Researcher: A leucine on a loop of the target, an archaeal thioredoxin-dependent peroxiredoxin, meets several side chains of a nanobody at once. How is the interface arranged around it?

The target sequence is: MGELVDGSVFKNGWTIIFFYPKASSPGCTIQACEFRDLSEDLSNVGAQIFGVSSDKKHHQLRFKEERGLDFSLLSDSKNELQKALGMKKSLGLLPGRVTFIVDSNGIIKDVFNSQLRFKQHAKRALNKLKQQ

The starting nanobody is: QVQLQESGGGLVQPGGSLRLSCAASGSVSGIKESGWYRQAPGKQRELVAAIDSNGGTVYADSVKGRFTISRDNAKNTVYLQMNSLKPEDTAVYYCTALVEGSVNPYWGQGTQVTVSS

A model of the two together, with the target as the first chain:
């Protein structure tokens, strides 16, 4: 979490930050599993992946273990990262499903906000980065 | 800019029906998903239903089987048909639109739905 807030993680290449409303829910499972299924392809184009929600850390760890997720899940229970990225606190489940692509200079290069298109978060990120 | 205007709210008895409308104007070609949220006094806004440009839908569990979201692309209007209304459906209902590339949705001003026993 701290490396995302202070931006030190960005100097390692591309960073994908995907927000999801609730760990282990059906839509969030589909979304996270698509990121897992594409994670080698995303790594090959120089991207690291972080999943973020307001769930407590132990729910995040259980979600990661149950679904074999090979990337970090971060708890943003105080909404610090949400605020830094311009996501408004008063929104319920929408737009809590937003994916950001951030370059090595910390510049947001893509924002994909979709409550319904669970798999497109990962697919769009891969497609966008292949065009680099 | 997108402007959203809700209509169709009102007072209804339990078991009754209402149809909400949300007309979109302005730069509407960028809208990829539309939806309805509601907020009861003292509670956070919650998703009720959403629809994407391909006709895919999602519903809150509390309204499944009772509410139907639909879209008329020619009119840039999204509807929420609310059947079998219950007192717990009482809330201000807000229309939303998600525009490609935006972090936050656009919001309407809201329309009051009151289901009184």

Modeller: Every structure and outcome here is a computed prediction, and none is an experimental measurement. Numbering runs sequentially along each chain, without an antibody scheme.

That leucine is target Leu116, and binder Glu33, Ala50 and Val58 lie against it. Next door, target Arg117 pairs with Asp52 and Ser53 of the binder's CDR2. In CDR3, Glu100 forms a salt bridge with target Arg124, Val103 rests on a hydrophobic patch, and Asn104 hydrogen-bonds to the target's backbone. This is our first working design.

Researcher: What does I51L/T57G/G101D do?

Modeller: The variant scores far below the working design. Binder Ile51 and Thr57 only graze target Leu116, as Gly101 does target Val111. The variant has no reliable placement on the target, so its new contacts are unknown. Such light contacts don't explain the drop, and no single swap can be blamed.

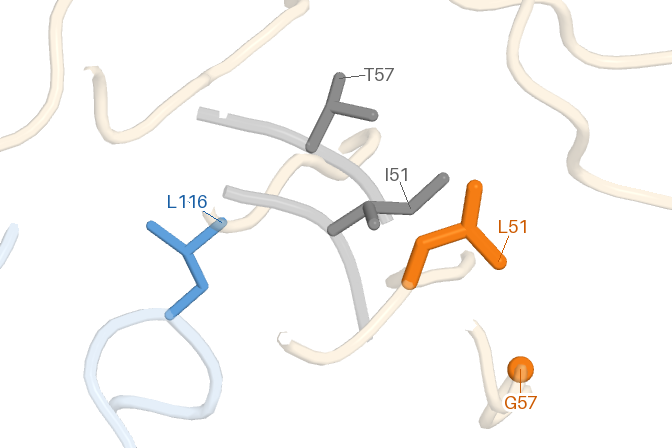
I51L and T57G near target Leu116, with old side chains in gray, new ones in orange and target residues in blue. These views use one predicted model apiece and draw its polar contacts as dashes; a bond that most other predictions lack is treated as absent in the text.

Researcher: And E33I/E100A/S102N?

Modeller: Predicted affinity falls sharply. Binder Glu33 hydrogen-bonds to target Ser114 and the backbone of Gln115, Glu100 pairs with target Arg124, and Ser102 brushes target Val111 and Asn113. No dependable complex emerges after the swaps. Isoleucine and alanine side chains cannot make those polar bonds, which is a plausible cause, though the effects are mixed together.

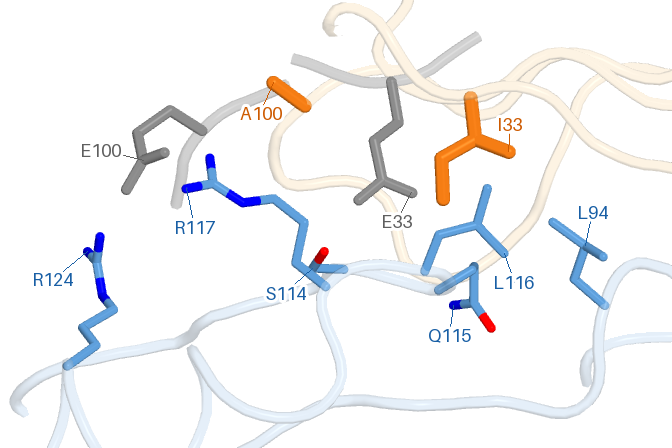
E33I and E100A, with target residues including Ser114, Gln115 and Arg124.

Researcher: What about D52R alone?

Modeller: It comes out behind in the prediction. Binder Asp52 forms a salt bridge with target Arg117, and the swap would put one positive charge near another. Repulsion is a reasonable inference, but where the new arginine sits is uncertain.

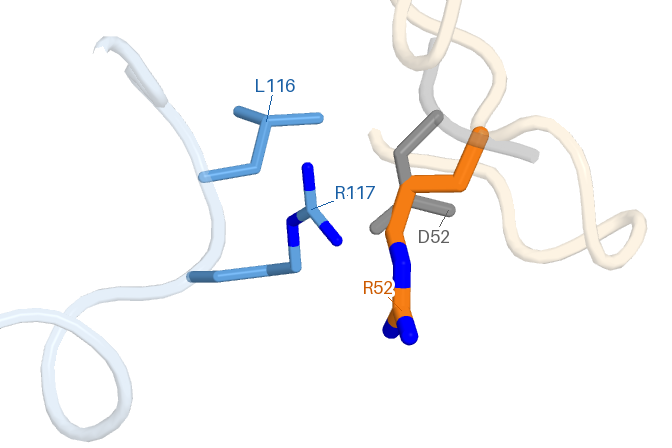
D52R beside target Leu116 and Arg117.

Researcher: How does E100L fare?

Modeller: It is computed to be strongly unfavorable. Leucine cannot keep binder Glu100's salt bridge to target Arg124, and the variant has no trustworthy pose. The cost may come from losing that pairing with nothing in return, or from leucine fitting this part of CDR3 poorly.

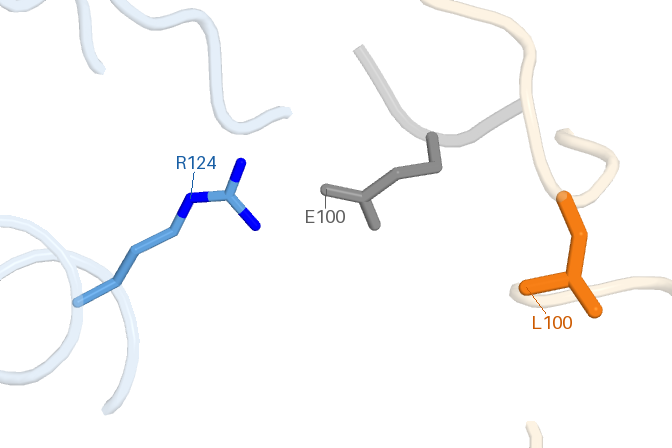
E100L laid onto the earlier design's pose, near target Arg124.

Researcher: What happens with D52E/V58E/E100W?

Modeller: That variant comes out far behind. The original residues contact target Arg117, Leu116 and Arg124, respectively, and their replacements cannot be placed with confidence. Glu52 keeps the charge but lengthens the reach, Glu58 brings charge to a hydrophobic contact, and Trp100 trades a salt bridge for bulk. Any of these could contribute.

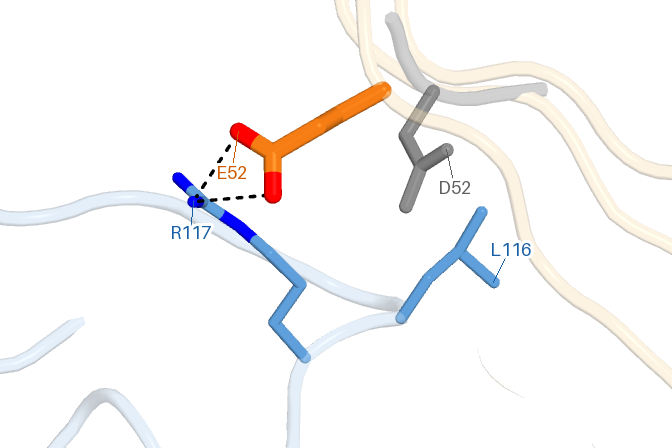
D52E with target Leu116 and Arg117.

Researcher: And V58P?

Modeller: It is predicted to weaken binding greatly. Binder Val58 leans on target Leu116, whereas the proline variant finds no convincing position. Proline restricts the backbone and removes an amide hydrogen, so it may distort the stretch of CDR2 that faces the leucine.

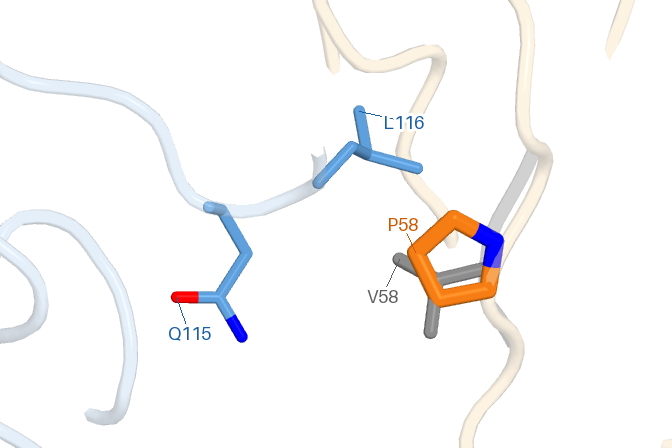
V58P superimposed on the earlier design's pose, with target Gln115 and Leu116.

Researcher: What does A50S give?

Modeller: A large fall in predicted affinity. Binder Ala50 also touches target Leu116, and the serine variant's contacts are unresolved. Serine adds only a hydroxyl, but burying one against a hydrocarbon side chain is costly without a hydrogen-bond partner. That suggests a preference for nonpolar side chains here.

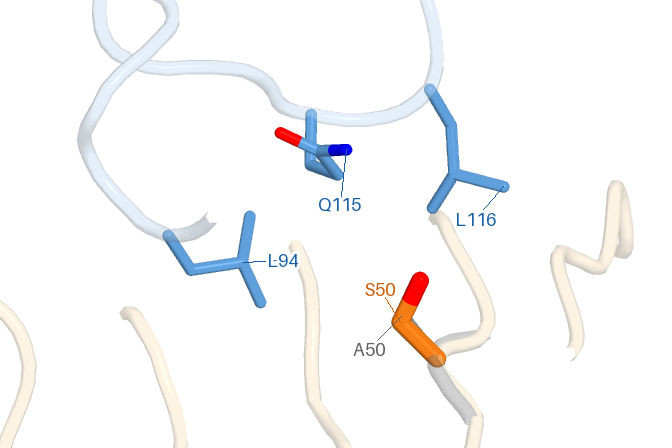
A50S laid onto the earlier design's pose, with target Leu94, Gln115 and Leu116.

Researcher: How about E33L/V58L/P105I?

Modeller: It scores far below the working design, which is still the starting sequence. Binder Glu33 bonds to target Ser114 and Gln115, Val58 meets target Leu116, and Pro105 has no lasting target contact. The variant's arrangement is uncertain. Losing the glutamate's hydrogen bonds is again a plausible cause, but this combination doesn't isolate it.

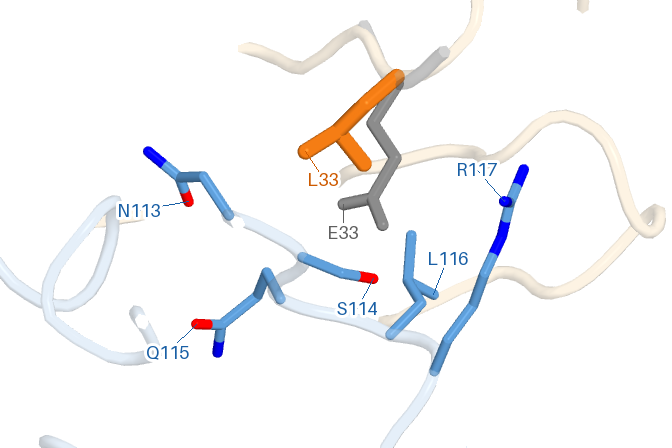
E33L overlaid on the earlier design's pose, beside target Asn113 through Arg117.

Researcher: And V58L by itself?

Modeller: This one scores above the working design and replaces it. Binder Leu58 keeps valine's contact with target Leu116 and also reaches target Phe118, so the longer side chain probably covers more hydrophobic surface. It also suggests that the previous variant's trouble involves E33L, P105I or both.

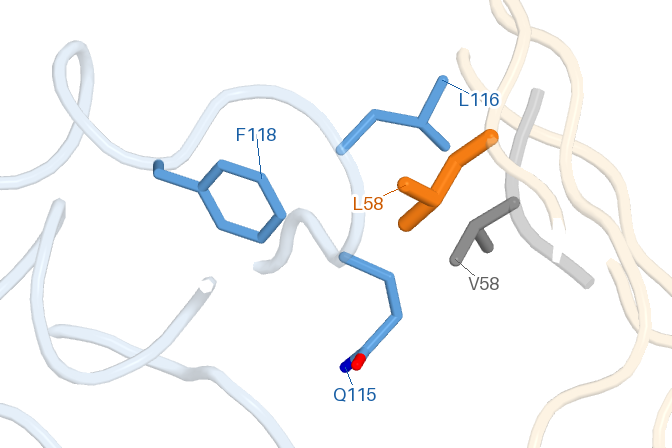
V58L with target Gln115, Leu116 and Phe118.

Researcher: On that background, what does A50L/E100P/S102E do?

Modeller: Predicted affinity rises, and all three swaps enter the working design. Binder Leu50 touches target Gln115 as well as Leu116. Pro100 gives up the salt bridge to target Arg124, but lies against target Phe112 and makes a backbone-to-backbone hydrogen bond with Asn113. Glu102 also has a backbone hydrogen bond to target Asn113, where serine made only glancing contact. Meanwhile, binder Leu58 loses target Phe118.

So the Arg124 salt bridge is dispensable in this combination. Added nonpolar contact and backbone pairing may make up for it, though no swap can take the credit alone.

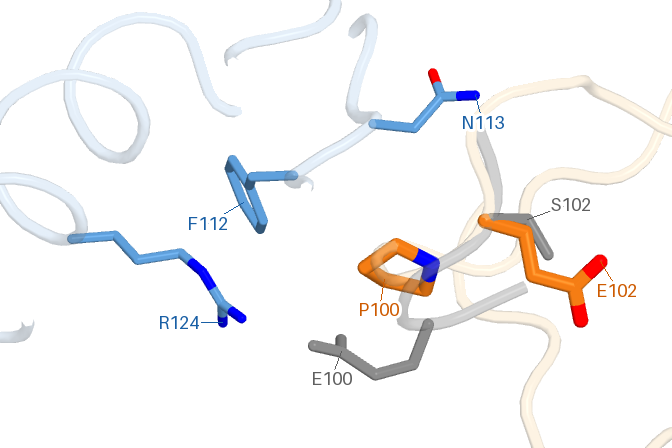
E100P and S102E with target Phe112, Asn113 and Arg124.

Researcher: What about N54R/G101A/V103P?

Modeller: It is computed to be highly unfavorable. Binder Asn54 skims target Arg117, and Gly101 skims target Val111. Val103 sits against target Met87, Phe100 and Val111, with a backbone hydrogen bond to Asn113. The variant yields no reliable complex. Arg54 might be repelled by target Arg117, but this result cannot separate that from the CDR3 swaps.

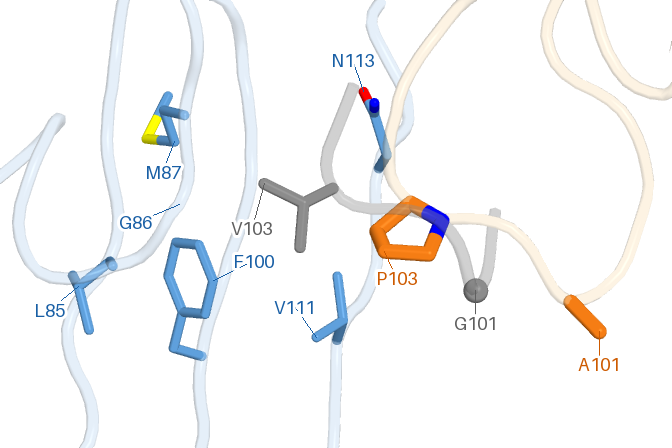
V103P and G101A laid onto the earlier design's pose, with target residues including Met87, Phe100 and Val111.

Researcher: And E33S?

Modeller: That single swap is predicted to weaken binding substantially. In the working design, binder Glu33 hydrogen-bonds to target Ser114 and the backbone of Gln115 and Leu116, while lying against that loop. Serine's contacts can't be assigned, but it is probably too short to span those partners, and it lacks the charge. Polarity alone seems insufficient here.

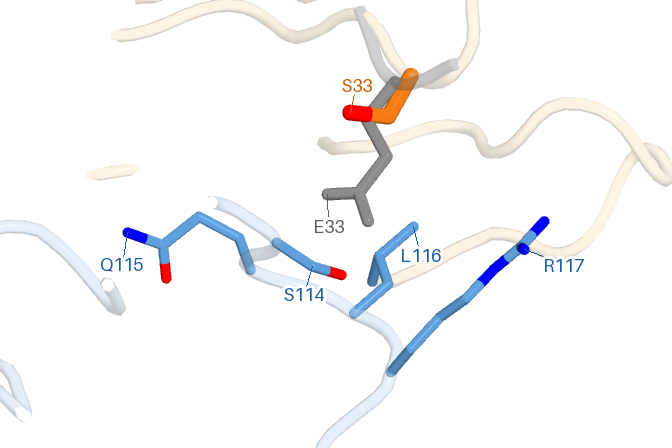
E33S superimposed on the earlier design's pose, beside target Ser114 through Arg117.

Researcher: How does P100E/V103P/P105F compare?

Modeller: It comes out far behind in the prediction. The nanobody shifts, and the restored Glu100 finds no steady partner in place of proline's contacts with target Phe112 and Asn113. Pro103 retains only target Val111, while Phe105 gains contact with target Asn113 and Gln115. Elsewhere, binder Arg45 and Tyr94 leave target Leu91, and Glu102 loses its backbone bond to Asn113. The phenylalanine's gains apparently don't offset these losses, though which swap drives the shift is unclear.

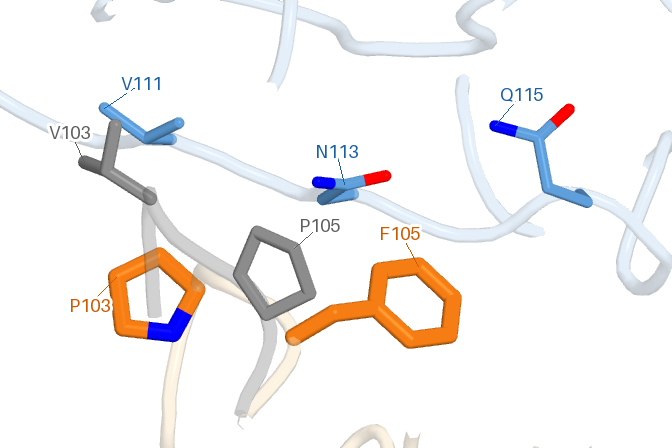
V103P and P105F with target Val111, Asn113 and Gln115, the old binder laid onto the new pose.

Researcher: What does G56Q change?

Modeller: It scores about level with the working design and is not kept. Glycine and glutamine at this binder position both barely reach target Leu116, so the added side chain seems to find little to do.

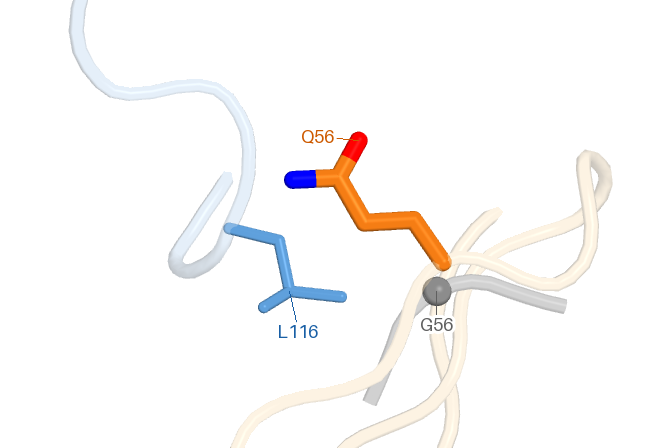
G56Q near target Leu116.

Researcher: And V28T/G101A/V103P?

Modeller: This variant comes out ahead and becomes the working design. Binder position 28, in CDR1, has no steady target contact before or after, and Ala101 grazes target Val111 just as glycine does. Pro103 loses target Met87 but keeps Phe100, Val111 and the backbone bond to Asn113.

These contacts don't explain the gain. Alanine and proline may stiffen CDR3 in a suitable shape, but Thr28 could also matter. The same two CDR3 swaps score far lower alongside N54R, which casts suspicion on that arginine without isolating it.

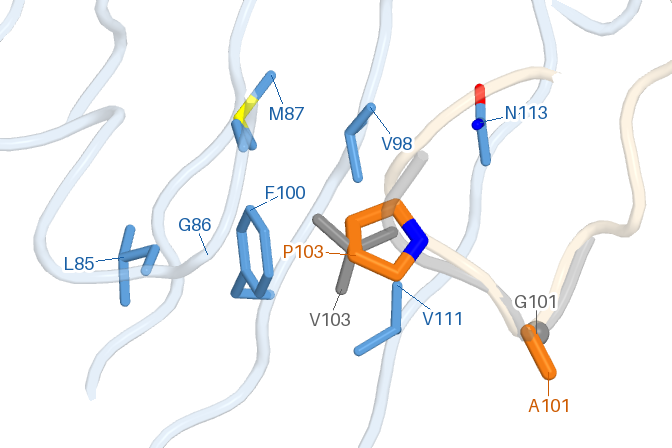
V103P and G101A with target residues including Met87, Phe100, Val111 and Asn113.

Researcher: Which design is best overall?

Modeller: That one, carrying V28T/A50L/V58L/E100P/G101A/S102E/V103P. It scores far above the start, and its interface is predicted with confidence.

Its sequence is: QVQLQESGGGLVQPGGSLRLSCAASGSTSGIKESGWYRQAPGKQRELVALIDSNGGTLYADSVKGRFTISRDNAKNTVYLQMNSLKPEDTAVYYCTALVPAEPNPYWGQGTQVTVSS

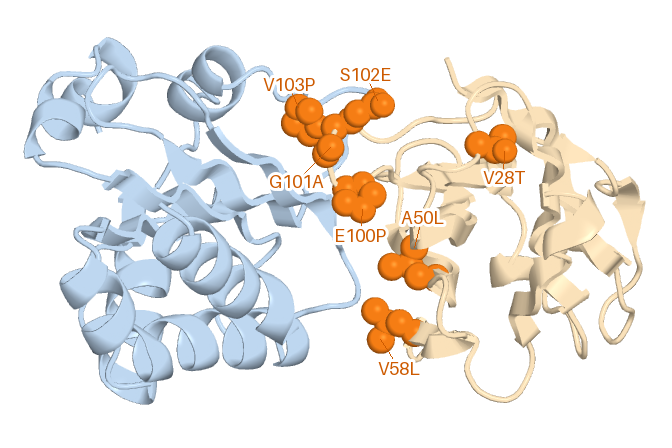
The whole final complex, with the target in pale blue, the binder in pale orange and side chains that differ from the start as orange spheres.

Researcher: What does this target want from a binder?

Modeller: The predictions favor nonpolar side chains around target Leu116, with leucine at binder positions 50 and 58. Beside them, they favor Glu33 for hydrogen bonds to the target's Ser114 to Leu116 stretch, and Asp52 and Ser53 facing target Arg117.

In CDR3, they favor backbone hydrogen bonds to target Asn113, with binder Pro100 against target Phe112 and Pro103 against target Phe100 and Val111, although both prolines are supported only in combinations. Binder Leu98 covers target Asn113 through Gln115, and Asn104 bonds to the backbone of target Gly86 and Lys88. Framework Tyr37, Arg45 and Trp107 cover the patch formed by target Leu91 and Leu93. No swap tests Ser53, Leu98, Asn104 or these framework residues.

The predictions argue against shortening Glu33 to serine, serine at 50, positive charge facing target Arg117, proline at 58 and leucine at 100. Overall, they favor extending nonpolar contact and backbone pairing while keeping the polar bonds that flank target Leu116.